The target was the F420-non-reducing hydrogenase iron-sulfur subunit D domain-containing protein, from bacteria.

Target sequence: MDIRKRSLALFYCQNVPQSGIKQRQGLEKLYGPSIKLFPLPCSGRLEPLHLLRALEEFADAAYVVTCPEGACRYFEGNLRARKRVELARKIIASIGLEEDRVGIVMNEKERQKSLADFAKELMSRVSGLRPSPVLRPRTGFEDPERKQGDKL

Starting minibinder sequence: QPDLLERLKSLFDLLEKIDFENKEEAREFVRIFMVIVRMLMRRDDDSLSEEERRRLRRIYRELEERERRLRQ

A model of the two together, with the target as the first chain:
């Protein structure tokens, strides 16, 4: 059995502390291809398709980090993100994937975490997931009757 | 664990309930459904029968056509 390193797609509101380009580049260097970071100007810009595409193409889990409840300048942004994450969770459950492959984490008003803090916590969480059955490894053991063109 | 055919029926029920008042909203849902079908077809656990695979391929072709029409 070939156990692949688990991967995370991390979407984040740019109001998360220490989430500038230097911090993003540092996290990309630290975790390599195991993490992909997607800054959002506002968590209300998140669409369910962003999360689902990440799970289809490269990630074992897709998570969103938002500013604290009530601290968002646009009060409805966090509410919209929660609804969209919940929809994506229901969708993946309907096809037999664990709901906790998609989630939302809200920063705390009095004790805010940095982007790096969230990345560390979430990477640890993702390491506990089974490899996604959607992210099948490329092997030499394809069906003998198929060559190319059947890849999706 | 639920049968994959039952999962497909559940997904179709979701699609049937969507009121497509504008092209962009309809197109987004078609794209979501296309991702769902691709994820089902890629599952590593070989849980799909050949009949289920044929049904998924037909559904996917229909979704591609719908998406194309909504593009203009």
């Amino acid at each position: 059995m070939d156990i692949r390193k688990r991967s995370l797609a991390l979407f984040y509101c740019q109001n998360v502390p220490q989430s500038g380009i230097k911090q993003r580049q540092g996290l990309e260097k630290l975790y390599g291809p195991s993490i992909k970071l997607f800054p959002l100007p506002c968590s209300g810009r998140l669409e369910p398709l962003h999360l689902l595409r990440a799970l289809e193409e490269f990630a074992d889990a897709a998570y969103v980090v938002t500013c604290p409840e009530g601290a968002c300048r646009y009060f409805e942004g966090n509410l919209r993100a929660r609804k969209r994450v919940e929809l994506a969770r229901k969708i993946i459950a309907s096809i037999g994937l664990e709901e906790d492959r998609v989630g939302i984490v809200m920063n705390e008003k009095e004790r805010q975490k940095s982007l790096a803090d969230f990345a560390k916590e979430l990477m640890s969480r993702v390491s506990g997931l089974r490899p996604s059955p959607v992210l099948r490894p490329r092997t030499g053991f394809e069906d003998p009757e198929r060559k190319q063109g059947d890849k999706l | 664990q639920p049968d994959l055919l039952e999962r497909l029926k559940s997904l179709f029920d979701l699609l049937e309930k969507i009121d497509f008042e504008n092209k962009e909203e309809a197109r987004e849902f078609v794209r979501i459904f296309m991702v769902i079908v691709r994820m089902l077809m890629r599952r590593d656990d070989d849980s799909l029968s050949e009949e289920e695979r044929r049904r998924l391929r037909r559904i996917y072709r229909e979704l591609e056509e719908r998406e194309r029409r909504l593009r203009q």

All structures and outcomes here came from computational prediction, and none was measured in an experiment.

## Variant 1: position 41

Were the binder to take on Met41 to Glu, the predicted result would be essentially unchanged binding. Neither side chain at this helix 2 position held a steady contact with the target. The pose shifted, and binder Arg42 lost its salt bridge to target Glu56, while binder Arg38 moved away from the like charge of target Arg53. Those effects may have cancelled. The starting design remained the baseline.

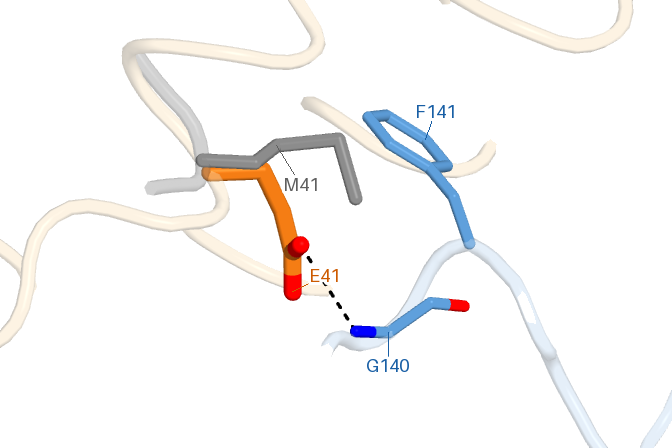
Met41 to Glu near target Gly140 and Phe141, with the old binder laid onto the new pose, the old side chain gray, the new one orange and target residues blue. Here and below, any dashes link polar atoms that lie close in one sampled model; the text follows the consensus of the predictions, so the two can differ.

## Variant 2: positions 4 and 31

Leu4 to Asn and Arg31 to Leu were predicted to render the binder more potent than the baseline. In helix 1, Asn4 rested against target Ile95, where leucine had made no lasting contact. In helix 2, Leu31 met target Leu49 as arginine had, but offered that hydrophobic neighbour a nonpolar partner. Either replacement could have helped, and both were carried forward.

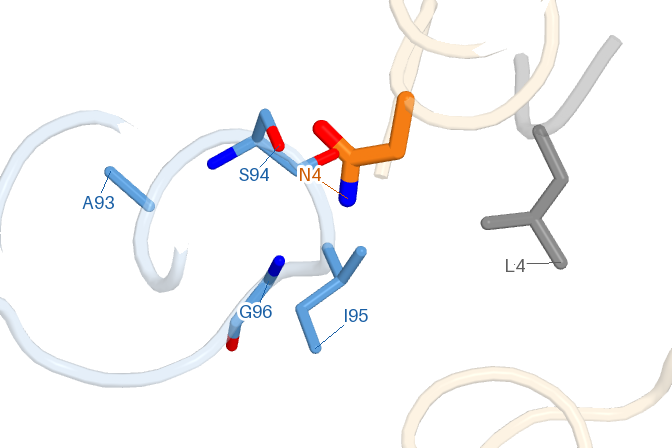
Leu4 to Asn near target Ser94 and Ile95, with the old binder laid onto the new pose.

## Variant 3: positions 28, 39 and 44

Glu28 to Asn, Met39 to Gln and Asp44 to Asn, all in helix 2, yielded a binder expected to grip far less firmly. No reliable pose emerged, leaving only the old contacts as clues. Binder Met39 had nestled among target Leu55, Glu56, Ile95 and Val134, a largely hydrophobic patch that plausibly suited a polar amide poorly. However, the binder also lost negative charges near target Glu47 and Arg136, so the cause was not isolated. The baseline stood.

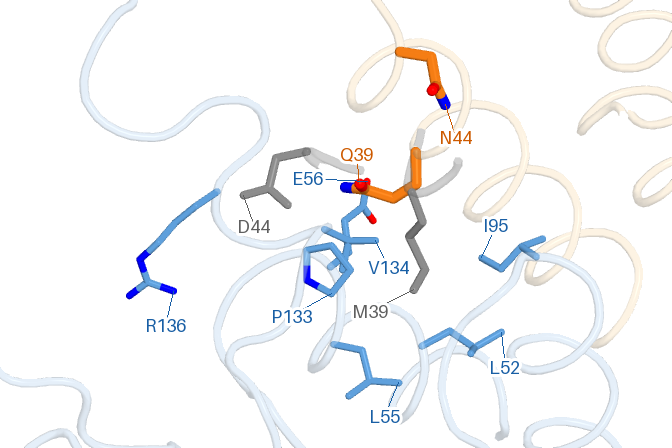
Met39 to Gln and Asp44 to Asn, with target Leu55, Glu56, Ile95, Pro133, Val134 and Arg136.

## Variant 4: positions 4, 28 and 57

With Asn4 to Leu, Glu28 to Arg and Arg57 to Asn in place, modelled binding was about the same as for the baseline. The restored Leu4 lay against target Ile95, suggesting that this contact did not require asparagine. Binder Arg28 removed a like-charge pairing with target Glu47 but found no steady partner, and position 57 in helix 3 stayed out of contact. None was kept.

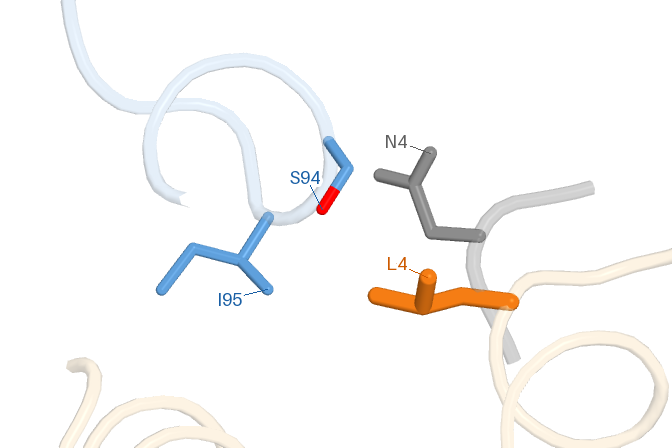
Asn4 to Leu beside target Ser94 and Ile95, with the old binder laid onto the new pose.

## Variant 5: positions 31, 43 and 45

The computed affinity conferred by Leu31 to Phe, Arg43 to His and Asp45 to Tyr trailed that of the baseline. Binder Phe31 still met target Leu49. Binder His43 lay against target Pro133 and Val134 but lacked arginine's hydrogen bond to the backbone of target Ile95, while Tyr45, in a binder loop, only grazed target Arg138. The pose shifted, perhaps to accommodate the new rings, and the set was dropped.

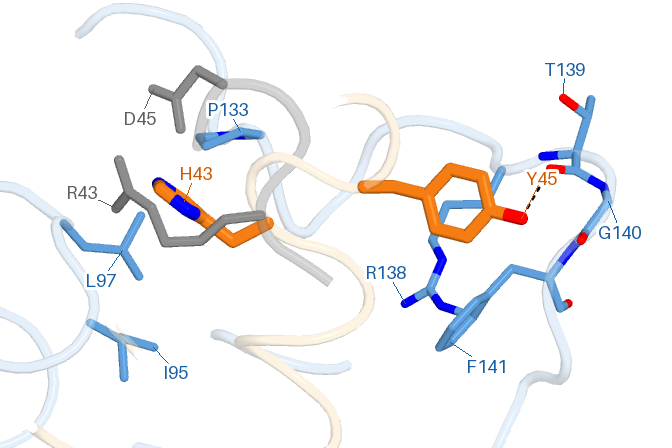
Arg43 to His and Asp45 to Tyr, with target Ile95, Pro133 and Arg138.

## Variant 6: positions 35, 36 and 38

Were the binder to take on Val35 to Ala, Ile36 to Leu and Arg38 to Lys, the predicted result would be a large loss of binding. In helix 2, Val35 had pressed against target Leu52 and Glu56, whereas alanine only brushed target Leu49 and Glu56 in a shifted pose. Binder Leu36 reached target Ile91 and Ile95, and Lys38 preserved the salt bridge to target Glu56. Lost valine packing was thus a plausible cause, though untested alone. The baseline was retained.

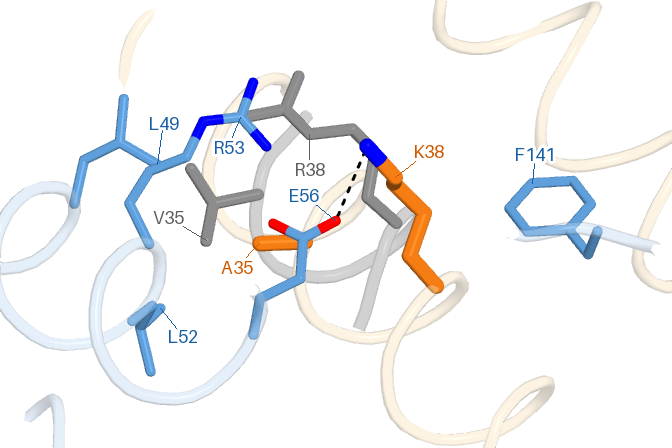
Val35 to Ala and Arg38 to Lys, with target Leu49, Leu52, Arg53 and Glu56.

## Variant 7: position 53

Binder Arg53 to Leu was predicted to leave the design about as potent as the baseline. Neither residue at this helix 3 position engaged the target steadily, which probably explained why removing a charge mattered so little. The replacement was not kept.

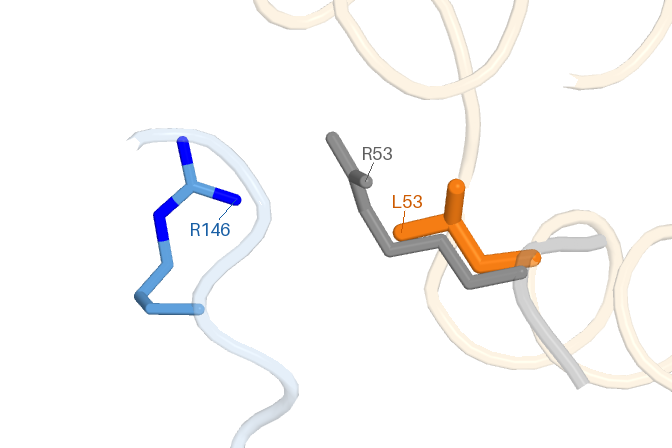
Binder Arg53 to Leu, with target Arg146.

## Variant 8: positions 4 and 19

Asn4 to Asp and Asp19 to Gly yielded a binder expected to grip about as firmly as the baseline. Binder Asp4 touched target Ser94 as well as Ile95, and loop position 19 remained out of contact. Elsewhere, binder Glu64 came near the like charge of target Glu145. With no net benefit, neither replacement was adopted.

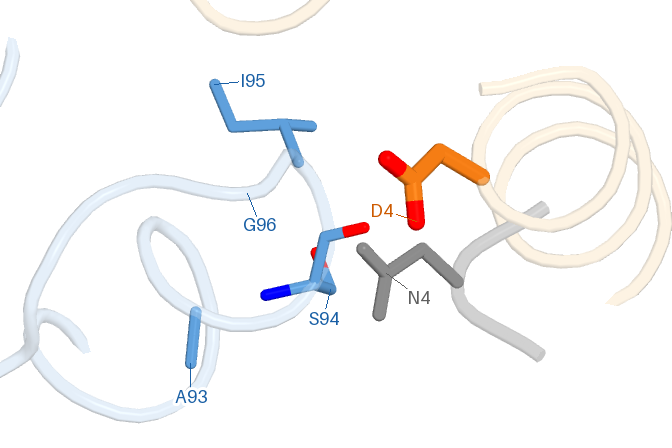
Asn4 to Asp beside target Ser94 and Ile95.

## Variant 9: positions 4, 44 and 53

With Asn4 to Gln, Asp44 to Glu and Arg53 to His in the binder, modelled binding stayed near the baseline. Gln4 still met target Ile95, and His53 had no steady partner. Binder Glu44 stopped leaning on target Arg136 but retained the hydrogen bond to target Pro133. That bond joined two backbones, so it could survive a change of side chain. The baseline was unchanged.

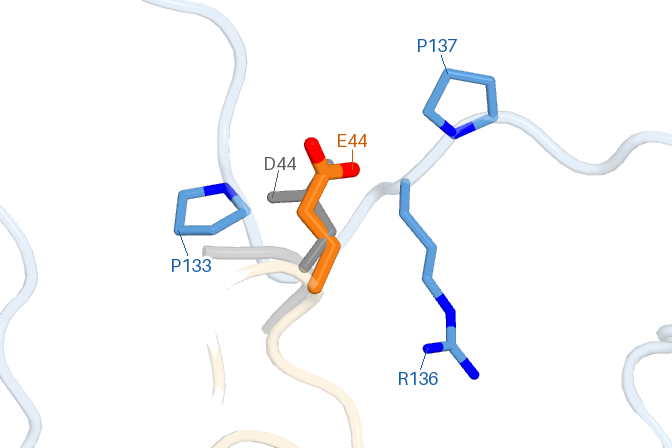
Asp44 to Glu beside target Pro133, Arg136 and Pro137.

## Variant 10: positions 8, 43 and 44

The predicted affinity conferred by Leu8 to Phe, Arg43 to Ala and Asp44 to Ala exceeded that of the baseline. In helix 1, Phe8 gained a glancing contact with target Ser94. At the end of helix 2, the binder gave up hydrogen bonds to target Ile95 and Pro133, but the backbone of Ala43 now bonded to target Arg136, and binder Asp46 formed a salt bridge with that same arginine. Smaller side chains may have let the target loop settle differently. All three replacements entered the baseline, their separate contributions unknown.

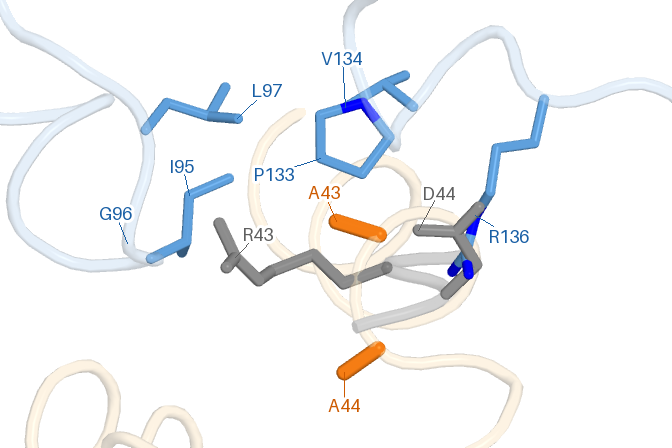
Arg43 to Ala and Asp44 to Ala, with target Ile95, Pro133, Val134 and Arg136.

## Variant 11: positions 32 and 67

Were the binder to take on Ile32 to Glu and Glu67 to Val, the expected result would be a loss of binding. In helix 2, Glu32 kept isoleucine's contacts with target Leu49 and Leu52 and added Pro48, placing a charge among nonpolar groups. Binder Arg7 gained a hydrogen bond to the backbone of target Ala93. Shielding a charge from water can be costly, but Val67, although out of contact, could instead have unsettled helix 3. Both were discarded.

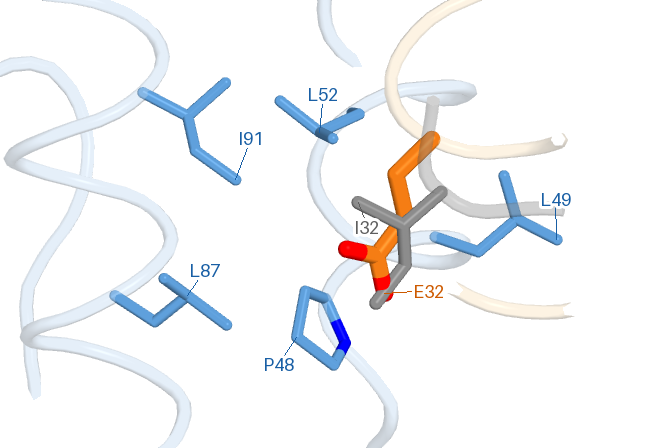
Ile32 to Glu among target Pro48, Leu49 and Leu52.

## Variant 12: positions 40 and 53

Leu40 to Glu and Arg53 to Met were predicted to render the binder less potent. In helix 2, Glu40 still lay against target Ile95, but a carboxylate was probably a poorer partner for it than leucine. Binder Ile32 also lost contact with target Leu52. Binder Met53 removed a like-charge pairing with target Arg146, yet any benefit was outweighed, and the baseline held.

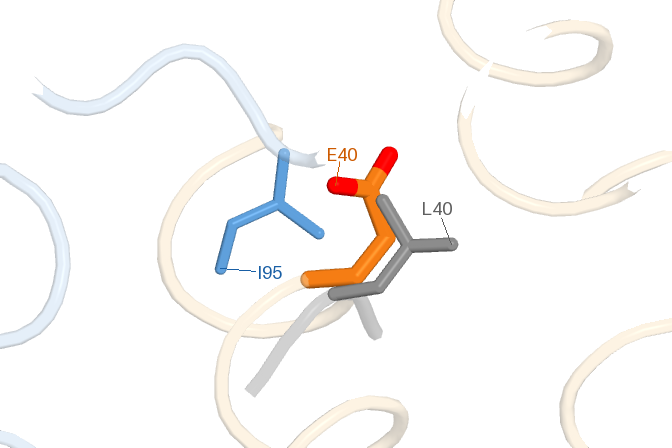
Leu40 to Glu beside target Ile95.

## Variant 13: positions 7 and 31

Arg7 to Tyr and Leu31 to Phe yielded a binder modelled to grip less firmly. In helix 1, Tyr7 maintained the contact with target Ser94. The pose shifted, however, with binder Phe31 scarcely reaching target Leu49 and binder Ile32 parting from target Leu52. Phe31 had now appeared twice alongside a shifted pose and a poorer prediction, hinting at an awkward fit, though never on its own. Neither replacement was kept.

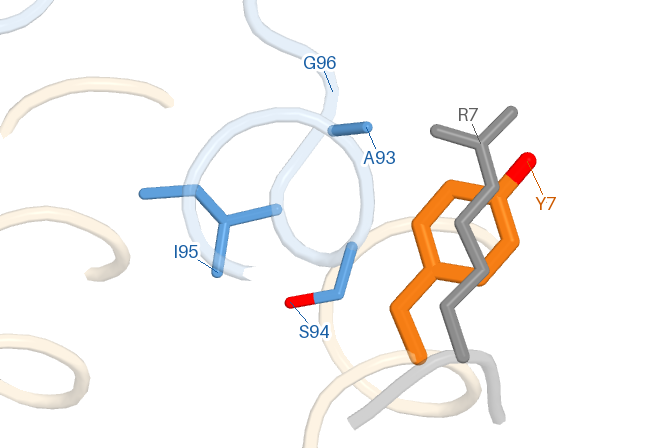
Arg7 to Tyr near target Ala93, Ser94 and Ile95.

## Variant 14: positions 7, 24 and 36

With Arg7 to Lys, Glu24 to His and Ile36 to Ala in place, predicted binding was stronger than for the baseline. Binder Lys7 still met target Ser94, and position 24 in helix 2 remained without a partner. Binder Ala36 only skimmed target Ile91 and Ile95, but binder Ile32 and Phe33 now closed onto Ile91, with Ile32 also reaching target Pro48. Binder Arg38 lost its packing against target Glu56. Trimming one side chain may have let its neighbours approach, although the replacements were not separated. All three were carried forward.

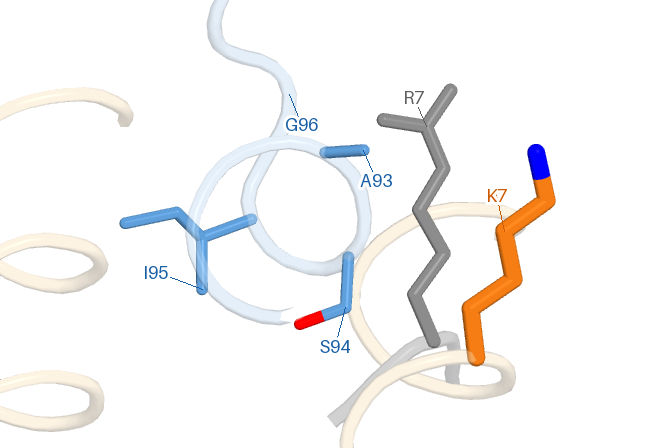
Arg7 to Lys near target Ala93, Ser94 and Ile95.

## Variant 15: position 9

The computed affinity conferred by Lys9 to Leu exceeded that of the baseline. Neither side chain touched the target steadily, so direct contacts did not explain the gain. Leucine may have altered how helix 1 sat within the binder. This variant became the baseline.

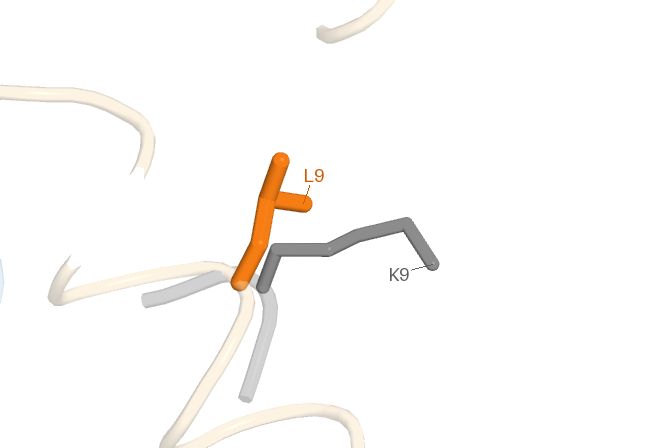
Lys9 to Leu, with no target residue close enough to be drawn.

## Variant 16: position 36

Were the binder to take on Ala36 to Met, the predicted result would be weaker binding. Methionine packed against target Ile91, and binder Asn4 met target Ile95. However, binder Leu11 lost its contacts with target Ile91 and Ser94, and binder Phe8 lost its backbone hydrogen bond to that serine. This single replacement suggested that bulk at position 36 held helix 1 away from the target. Alanine stayed.

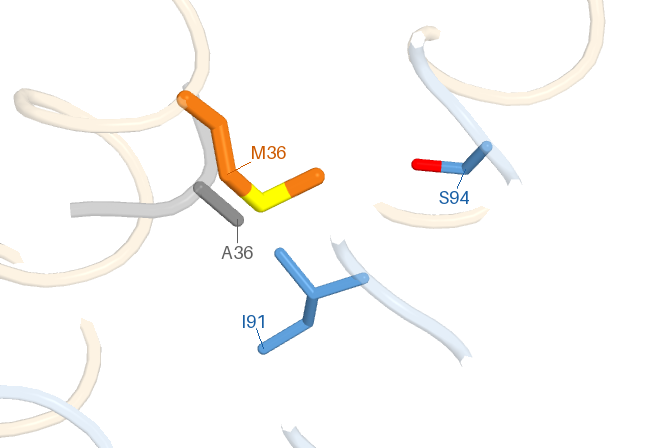
Ala36 to Met beside target Ile91 and Ser94.

## Variant 17: positions 6, 32 and 51

Glu6 to Asp, Ile32 to Glu and Glu51 to Asp were expected to leave the binder about equally potent. Positions 6 and 51, in helices 1 and 3, kept their charge and remained out of contact. Binder Glu32 held on to target Pro48 and Leu52 while exchanging Ile91 for Leu49. None was adopted.

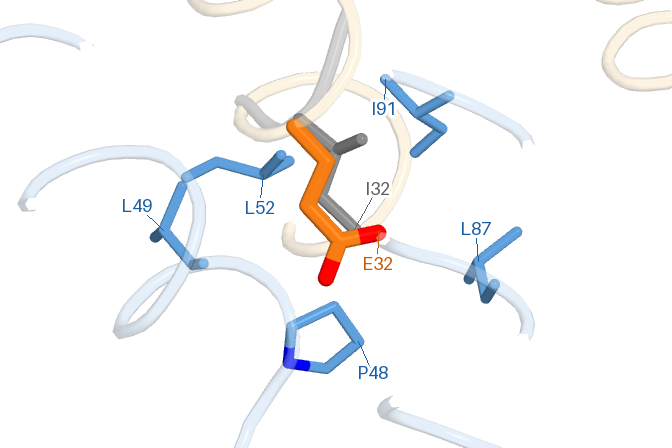
Ile32 to Glu, with target Pro48, Leu49, Leu52 and Ile91.

## Variant 18: position 32

Ile32 to Glu alone yielded a binder predicted to grip about as firmly as the baseline. Glutamate again lay against target Pro48, Leu49 and Leu52, perhaps packing through its methylene groups while its charge stayed in water. The loss in variant 11 might therefore have reflected Glu67 to Val, or the different baseline, more than any general intolerance of charge here. Isoleucine was retained.

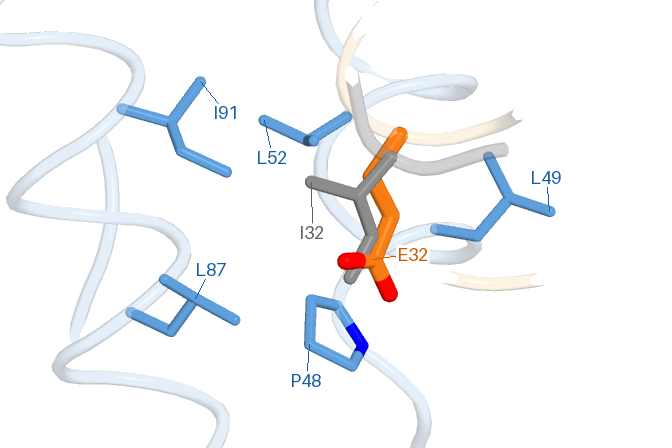
Ile32 to Glu, with target Pro48, Leu49, Leu52, Leu87 and Ile91.

## The resulting design

The best design was variant 15, predicted to bind far better than the start. It combined the replacements from variants 2, 10, 14 and 15.

Final sequence: QPDNLEKFLSLFDLLEKIDFENKHEAREFVLIFMVAVRMLMRAADDSLSEEERRRLRRIYRELEERERRLRQ

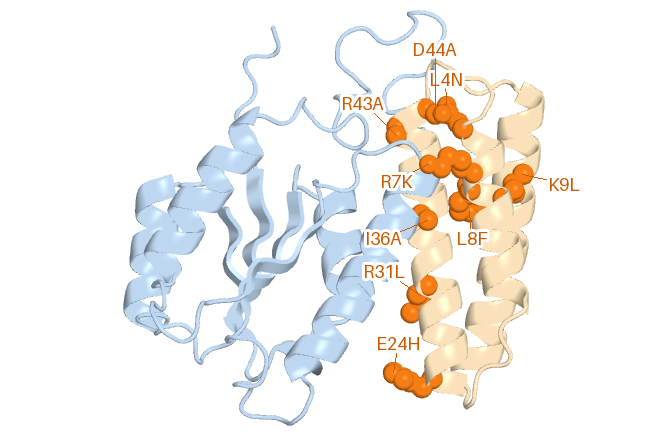
The whole final complex, with the target pale blue, the binder pale orange and side chains that differ from the start as orange spheres.

## What the predictions favored

The predictions favored a hydrophobic face on binder helix 2. Leu31, Ile32 and Val35 covered target Pro48, Leu49 and Leu52, while Phe33 and Leu40 met target Ile91 and Ile95, and Met39 reached between target Leu55, Ile95 and Val134. A small residue at position 36 appeared to leave room for helix 1, whose Lys7, Phe8 and Leu11 gathered around target Ser94. Leucine was also preferred to lysine at binder position 9, for no clear structural reason.

Polar contacts completed the interface. Binder Arg38 paired with target Glu56, binder Asp46 with target Arg136, and binder Arg42 and Ala43 hydrogen-bonded to the target loop carrying Val134 and Arg136. Alanines at positions 43 and 44 accompanied that arrangement. Binder position 4 tolerated several side chains, and position 32 accepted glutamate in the final background.

The clearest replacement to avoid was Ala36 to Met. Variants with several replacements also argued, less directly, against an aromatic ring at binder position 31, alanine at 35, a polar amide at 39 and a negative charge at 40.